# Reshaping a minibinder against a FecR domain-containing protein

The target is a FecR domain-containing protein from Burkholderiales, possibly a single domain of it: MPPLPFKPLLLAGLLLAAAPSFAQPGTPSRAGTYKDVVGEVFTVRGAQRLPAQPGDALQPADTVLTGETGSAAIVLRDGTELIVGPRSNTTLVRYAFDATTQEGNMLVQLLRGSLRYVTGLIGKLHPDKTEIKTPTLVVGVRGTDFIVETP

The starting design is a 77-residue minibinder: QIYYFDLELRPADDDSDHVVIIGPRDDDGERVYVVVRRDPESNRYDVLATRDPATFDELRELARRDPDALREYLRRR

This is the structural model for those sequences.
Amino acid sequence: MPPLPFKPLLLAGLLLAAAPSFAQPGTPSRAGTYKDVVGEVFTVRGAQRLPAQPGDALQPADTVLTGETGSAAIVLRDGTELIVGPRSNTTLVRYAFDATTQEGNMLVQLLRGSLRYVTGLIGKLHPDKTEIKTPTLVVGVRGTDFIVETP
Amino acid sequence: QIYYFDLELRPADDDSDHVVIIGPRDDDGERVYVVVRRDPESNRYDVLATRDPATFDELRELARRDPDALREYLRRR
Repeated sequence: MPPLPFKPLLLAGLLLAAAPSFAQPGTPSRAGTYKDVVGEVFTVRGAQRLPAQPGDALQPADTVLTGETGSAAIVLRDGTELIVGPRSNTTLVRYAFDATTQEGNMLVQLLRGSLRYVTGLIGKLHPDKTEIKTPTLVVGVRGTDFIVETP
Repeated sequence: QIYYFDLELRPADDDSDHVVIIGPRDDDGERVYVVVRRDPESNRYDVLATRDPATFDELRELARRDPDALREYLRRR
């Protein structure tokens, strides 16, 4: 009676392609979080175009793209709210906020679409360090909230 | 009519012929809608401000549907 041949079971191993990337040089700190997402919304980060979901992080230099019916509400670490309307291209060009010293700055670029800006601590404490850039104008914060649209 | 609102507006470095619409609040907390266009030939800014939401909606729709007509309307102001 011949013994049964065993094939060693090759674990079709999970390709664990990832070591966790906990400390990569040059990774910017989180600027804020998507509070709400409606319809088609993407975060563009470098070469990646990532579907946005509530709870997702926004980093400095990220671009928020919204489709025809898309919109997003974003809360930044300083309490600033950005509401990005449909058909929009909005980039958080620069963002820094130190919660201990309450120092900070931001530059937001709206290339097209609509943005409602609700002033947080940076705008309240350092209005000269907050700007919304459009192709037509640079808008400096002095008030509590405002809307910017560029068709 | 003179509107006072709590924003600083400065020219962009871009020479583009774009329209921007800004909705600040005035000193009383009421929304003011400001439509701004830069004329690339004269480098002058055409500005229209209104508190009327219906006028604002008409201008927004015009900007989307027929931007040349909006630019001409603002130029004449």

The site runs along two target strands, around L137–V141 and F146–E149, and the adjoining loops. Binder strand 2 (around L7–R10) forms backbone hydrogen bonds with the first, and binder strand 3 (around V20–R25) with the second. Every target residue named here is numbered above 100, and every binder residue below it.

All structures and binding effects described here are computed, not measured. Each variant is compared with the baseline, the best design up to that point.

## I22W/R31S

I22W/R31S is predicted to weaken binding, and the variant cannot be placed reliably on the target. In the baseline, I22 on strand 3 grazes target L137, V139 and I147, while R31 on strand 4 forms a salt bridge with D145 and rests against I147. Tryptophan may be too bulky, and serine cannot form the salt bridge, but their effects cannot be separated. Neither is kept.

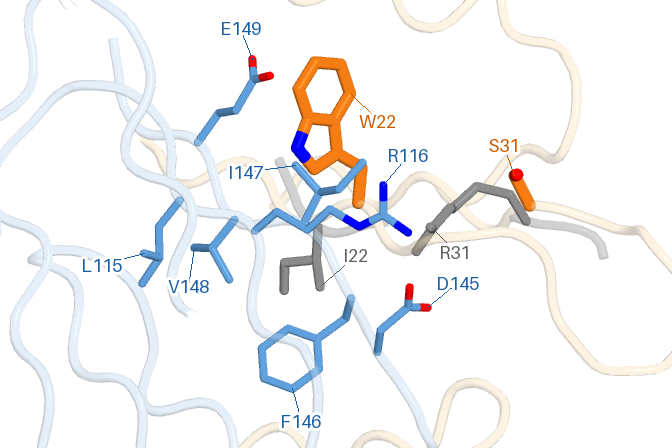
I22W/R31S overlaid on the baseline pose near target R116 and D145–E149, with old side chains gray, new ones orange and target residues blue. Each close-up shows one of several predicted models, with close polar atoms joined by dashes; a bond that most other predictions lack is treated as absent in the text.

## D6N/A12E

This pair is predicted to weaken binding greatly, leaving the pose uncertain. The baseline's loop residue D6 makes backbone hydrogen bonds with target R142 and G143. A12, also in a loop, bonds to the T136 backbone and sits against T136 and L137. A long, charged glutamate may fit poorly there, though D6N could also contribute. The baseline stands.

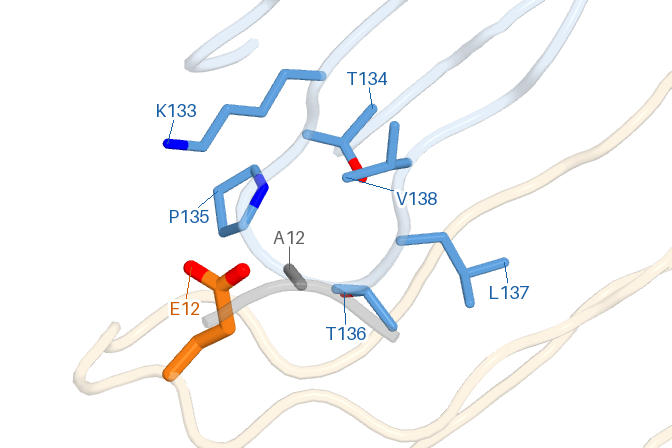
A12E overlaid on the baseline pose beside target K133–V138.

## V19P

V19P is predicted to strengthen binding. The loop before strand 3 keeps its backbone hydrogen bond to target T150, and the new proline also lies against P151. This nonpolar contact may help, as may proline's stiffening of the loop. Elsewhere, binder D6 loses touch with G143, and R31 no longer sits near the like-charged target R116. V19P enters the baseline.

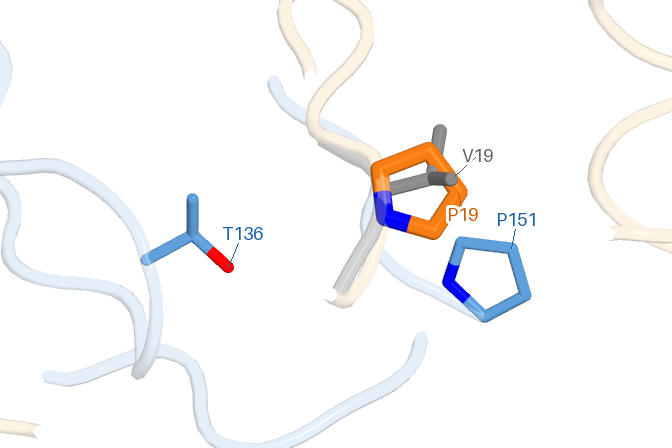
V19P with target T136 and P151.

## I21H

With I21H, binding is predicted to weaken sharply, and no dependable pose emerges. I21 on strand 3 pairs its backbone with target E149 and lays its side chain against the same residue. The more polar histidine may be a poor cover for that surface. Isoleucine stays.

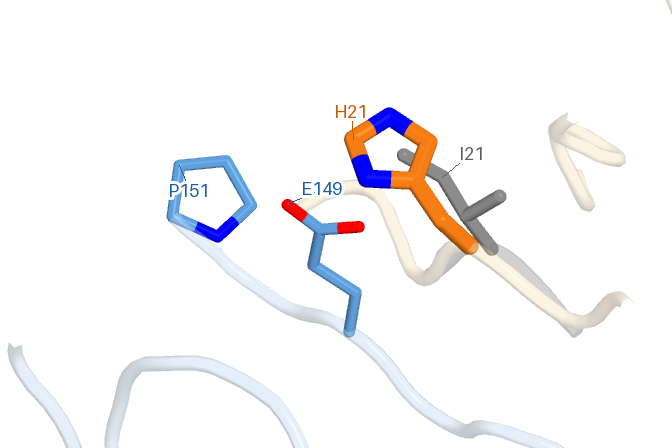
I21H with target E149 and P151.

## E8L/I21V/R64Q

Together, these replacements are predicted to weaken binding severely, with no trustworthy placement. E8 on strand 2 normally bonds to the target G140 backbone and forms a salt bridge with R142, which leucine cannot do. Valine shortens the side chain facing E149, and R64Q alters a helix residue touching P151. The salt bridge is a plausible cause, but it is not tested alone. All are discarded.

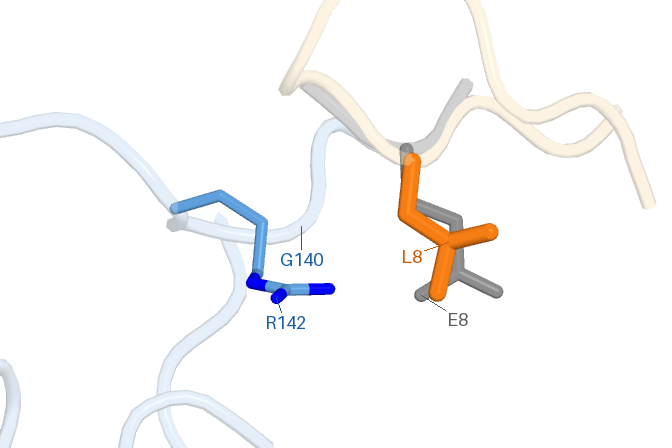
E8L with target G140 and R142.

## S16A/D17E

A large predicted weakening of binding follows S16A/D17E, and the pose is unresolved. In the baseline loop, S16 nestles against target P135 and T136 and hydrogen-bonds to T136, which D17 only brushes. Losing the serine hydroxyl may matter, although the longer acid at 17 could also disturb the loop. The baseline is unchanged.

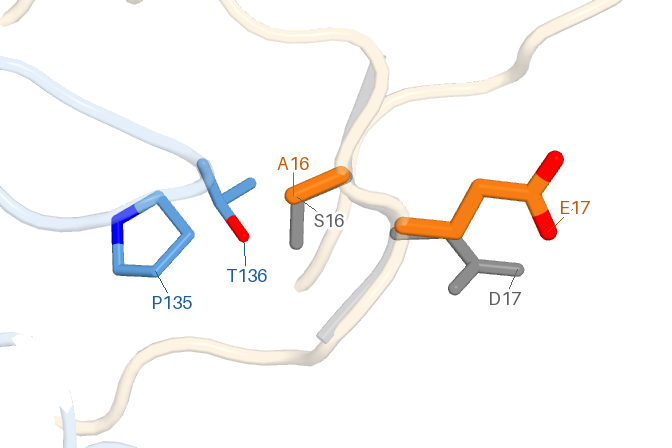
S16A/D17E with target P135 and T136.

## D6G/R25Y

D6G/R25Y is predicted to strengthen binding. On strand 3, R25 lay against target D145, whereas Y25 meets F146, a reasonable partner for an aromatic ring. G6 retains only a glancing contact with R142, without the backbone bond D6 made. Binder L7 also loses its contact with F146, and R60 its salt bridge with E149. The aromatic contact or a more flexible loop might outweigh these losses. Both replacements are carried forward.

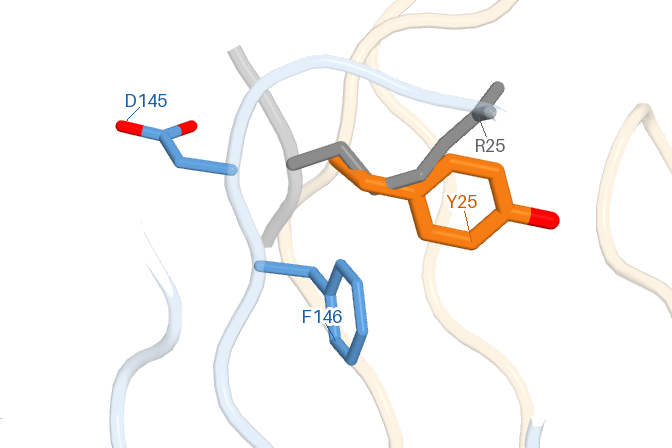
R25Y with target D145 and F146.

## I21Y

I21Y is predicted to leave binding about the same. Tyrosine preserves the backbone bond and side-chain contact with target E149 and also reaches P151, while binder R60 regains its salt bridge. Since this larger ring fits, size alone is unlikely to explain the histidine result on the earlier baseline. Tyrosine's broader nonpolar surface may be the difference. I21 is retained.

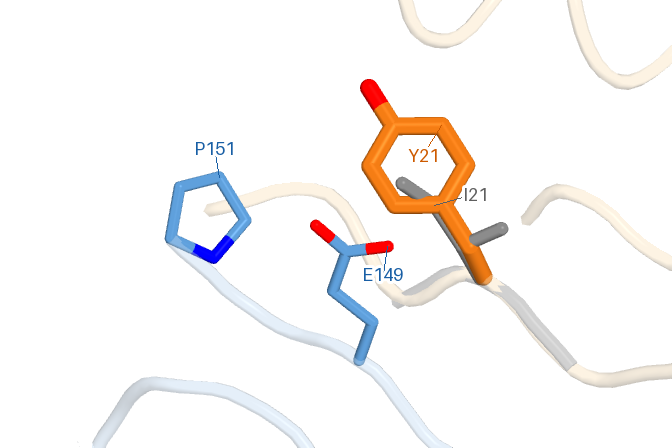
I21Y with target E149 and P151.

## L9Q/A12L/S16D

This variant is predicted to weaken binding markedly. Previously, L9 on strand 2 covered target L137 and V139, A12 bonded to the T136 backbone, and S16 hydrogen-bonded to T136. None of the new residues holds a lasting contact. The binder shifts, bringing its F5 against L137 but breaking the E8 and R10 salt bridges to target R142 and E131. Polarity at 9, bulk at 12 or charge at 16 could each be responsible, and none is adopted.

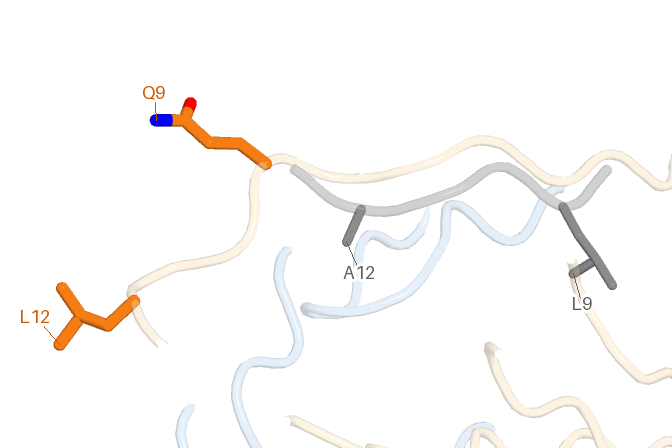
A12L and L9Q, with the old binder overlaid on the new pose and no target residue near enough to draw.

## P24V/R38Y

Binding is predicted to weaken with P24V/R38Y. On strand 3, P24 skims target D145, F146 and I147, and valine skims only D145 and F146. On strand 4, Y38 loses the faint contact R38 had with T136. Binder S16 also loses its hold on P135 and T136, and H18 its hydrogen bond to P151. This suggests a disturbed loop, though either replacement could be the cause. The variant is set aside.

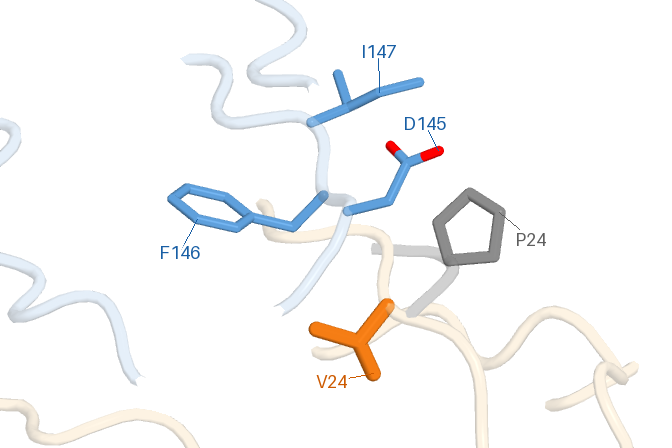
P24V with target D145, F146 and I147.

## P11I/P19E/I22D

P11I/P19E/I22D is predicted to weaken binding greatly and yields no reliable pose. In the baseline, P11 on strand 2 lightly touches target T136 and V138, P19 bonds to T150, and I22 borders L137, V139, F146, I147 and V148. Aspartate would put a charge among those hydrophobic residues, while removing the prolines may loosen the backbone. The baseline stays.

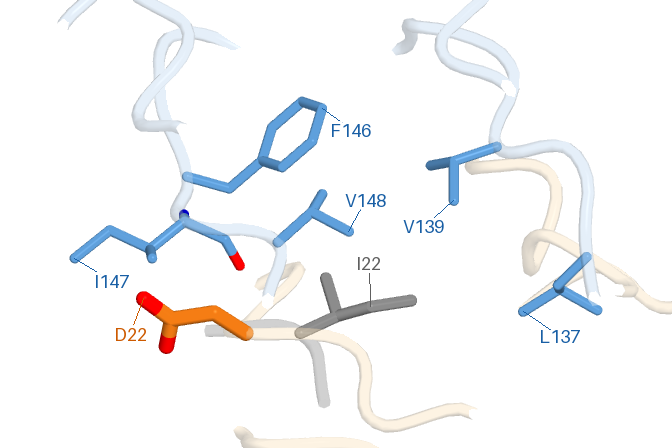
I22D overlaid on the baseline pose near target L137, V139 and F146–V148.

## H18D

Predicted binding is essentially unchanged by H18D. This loop position keeps its backbone hydrogen bond to target T136 but gives up histidine's bond to the P151 backbone. The side-chain bond therefore appears dispensable, at least with aspartate in its place. H18 remains.

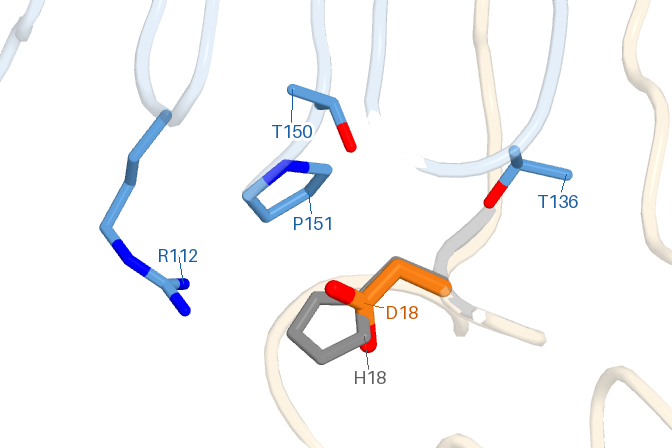
H18D with target R112, T136, T150 and P151.

## L9F/D14S

L9F/D14S makes little predicted difference to binding. L9 sat firmly against target L137 and V139, whereas phenylalanine only grazes V138 and V139. In the loop, D14's contact with P135 becomes a hydrogen bond from serine to its backbone. The effects may offset each other, or both may be small. Neither replacement is kept.

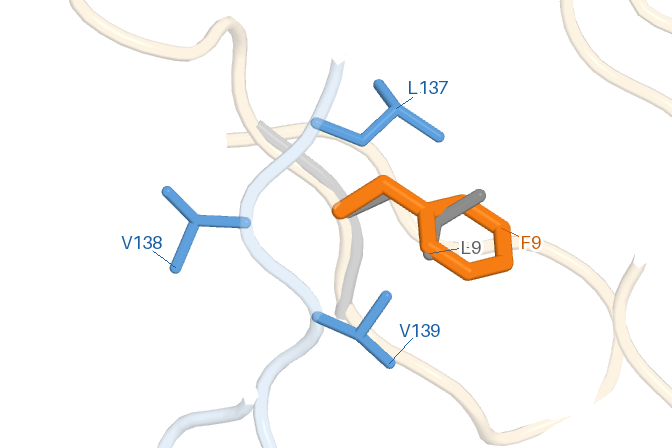
L9F with target L137, V138 and V139.

## D46L

D46L is also predicted to leave binding much as it was. Neither side chain at this strand 5 position makes a persistent target contact. The salt bridge from binder R60 to target E149 reappears, as it does in both neutral and weaker variants, so it seems a poor guide to the outcome. D46 stays.

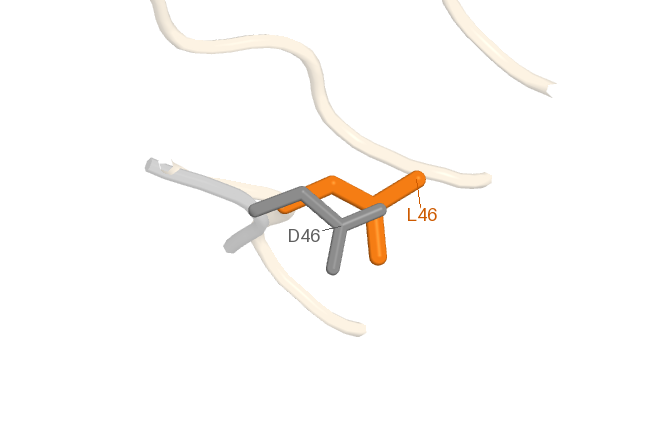
D46L, with no target residue near enough to draw.

## G23R/P24V/R77Q

This combination is predicted to strengthen binding. On strand 3, R23 keeps glycine's backbone bond with target I147 and adds a side chain that lies against it, probably through its nonpolar stem. V24 touches T144–F146 only lightly, and position 77 stays clear of the target before and after. Binder G6 regains a backbone bond with R142 and L7 meets V139 and T144, although V20, I21 and Y25 lose contacts with T134, E149 and F146, respectively.

Replacing proline may also ease strand pairing, but P24V appeared in a weaker variant too, so no single replacement earns the credit. All three join the baseline.

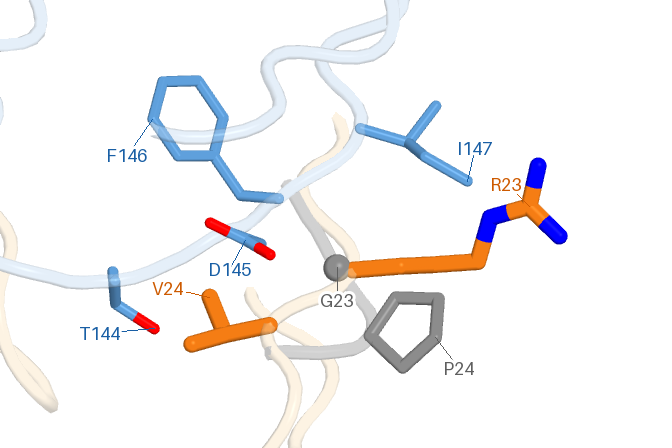
G23R/P24V with target T144–I147.

## G6Y/S16Y/Y25H

G6Y/S16Y/Y25H is predicted to weaken binding substantially, and its placement is uncertain. In the baseline, G6 bonds to the target R142 backbone, S16 hydrogen-bonds to T136, and the Y25 backbone bonds to T144 and D145. Tyrosines could crowd either loop, and histidine might unsettle the end of strand 3, but these possibilities are not separated. None is retained.

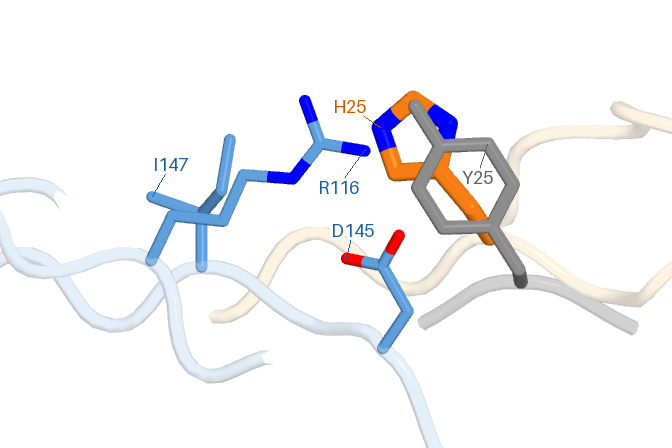
Y25H with target R116, D145 and I147.

## The final design

The best design carries D6G/V19P/G23R/P24V/R25Y/R77Q. It is predicted to bind far more strongly than the starting design, with a confidently modelled interface.

Its sequence is: QIYYFGLELRPADDDSDHPVIIRVYDDDGERVYVVVRRDPESNRYDVLATRDPATFDELRELARRDPDALREYLRRQ

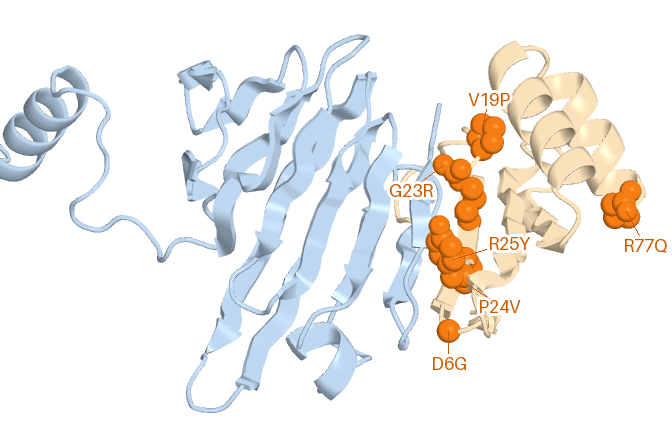
The whole final complex, with the target pale blue, the binder pale orange and side chains that differ from the start as orange spheres.

## What this target wants

The predictions favor a binder that pairs backbones with both target strands: positions 6, 8, 10 and 12 with R142, G140, V138 and T136, and positions 21, 23 and 25 with E149, I147 and D145. Hydrophobic L7, L9, V20 and I22 cover target L137, V139, F146 and V148, while an acid at 8 and a base at 10 complement R142 and E131.

Near target P135 and T136, the models favor keeping small A12 and hydroxyl-bearing S16. Every variant altering either has much weaker predicted binding, though always alongside other replacements. Proline at 19 is the only gain isolated in a single replacement, and isoleucine or tyrosine suits 21. G6 with Y25, and R23 with V24 and Q77, are supported only as groups. Positions 18 and 46 tolerate the replacements tried.

The clearest thing to avoid is histidine at 21. With less certainty, the predictions also argue against bulk or charge at 12, 16 and 22, a polar side chain at 9, and losing the acid at 8.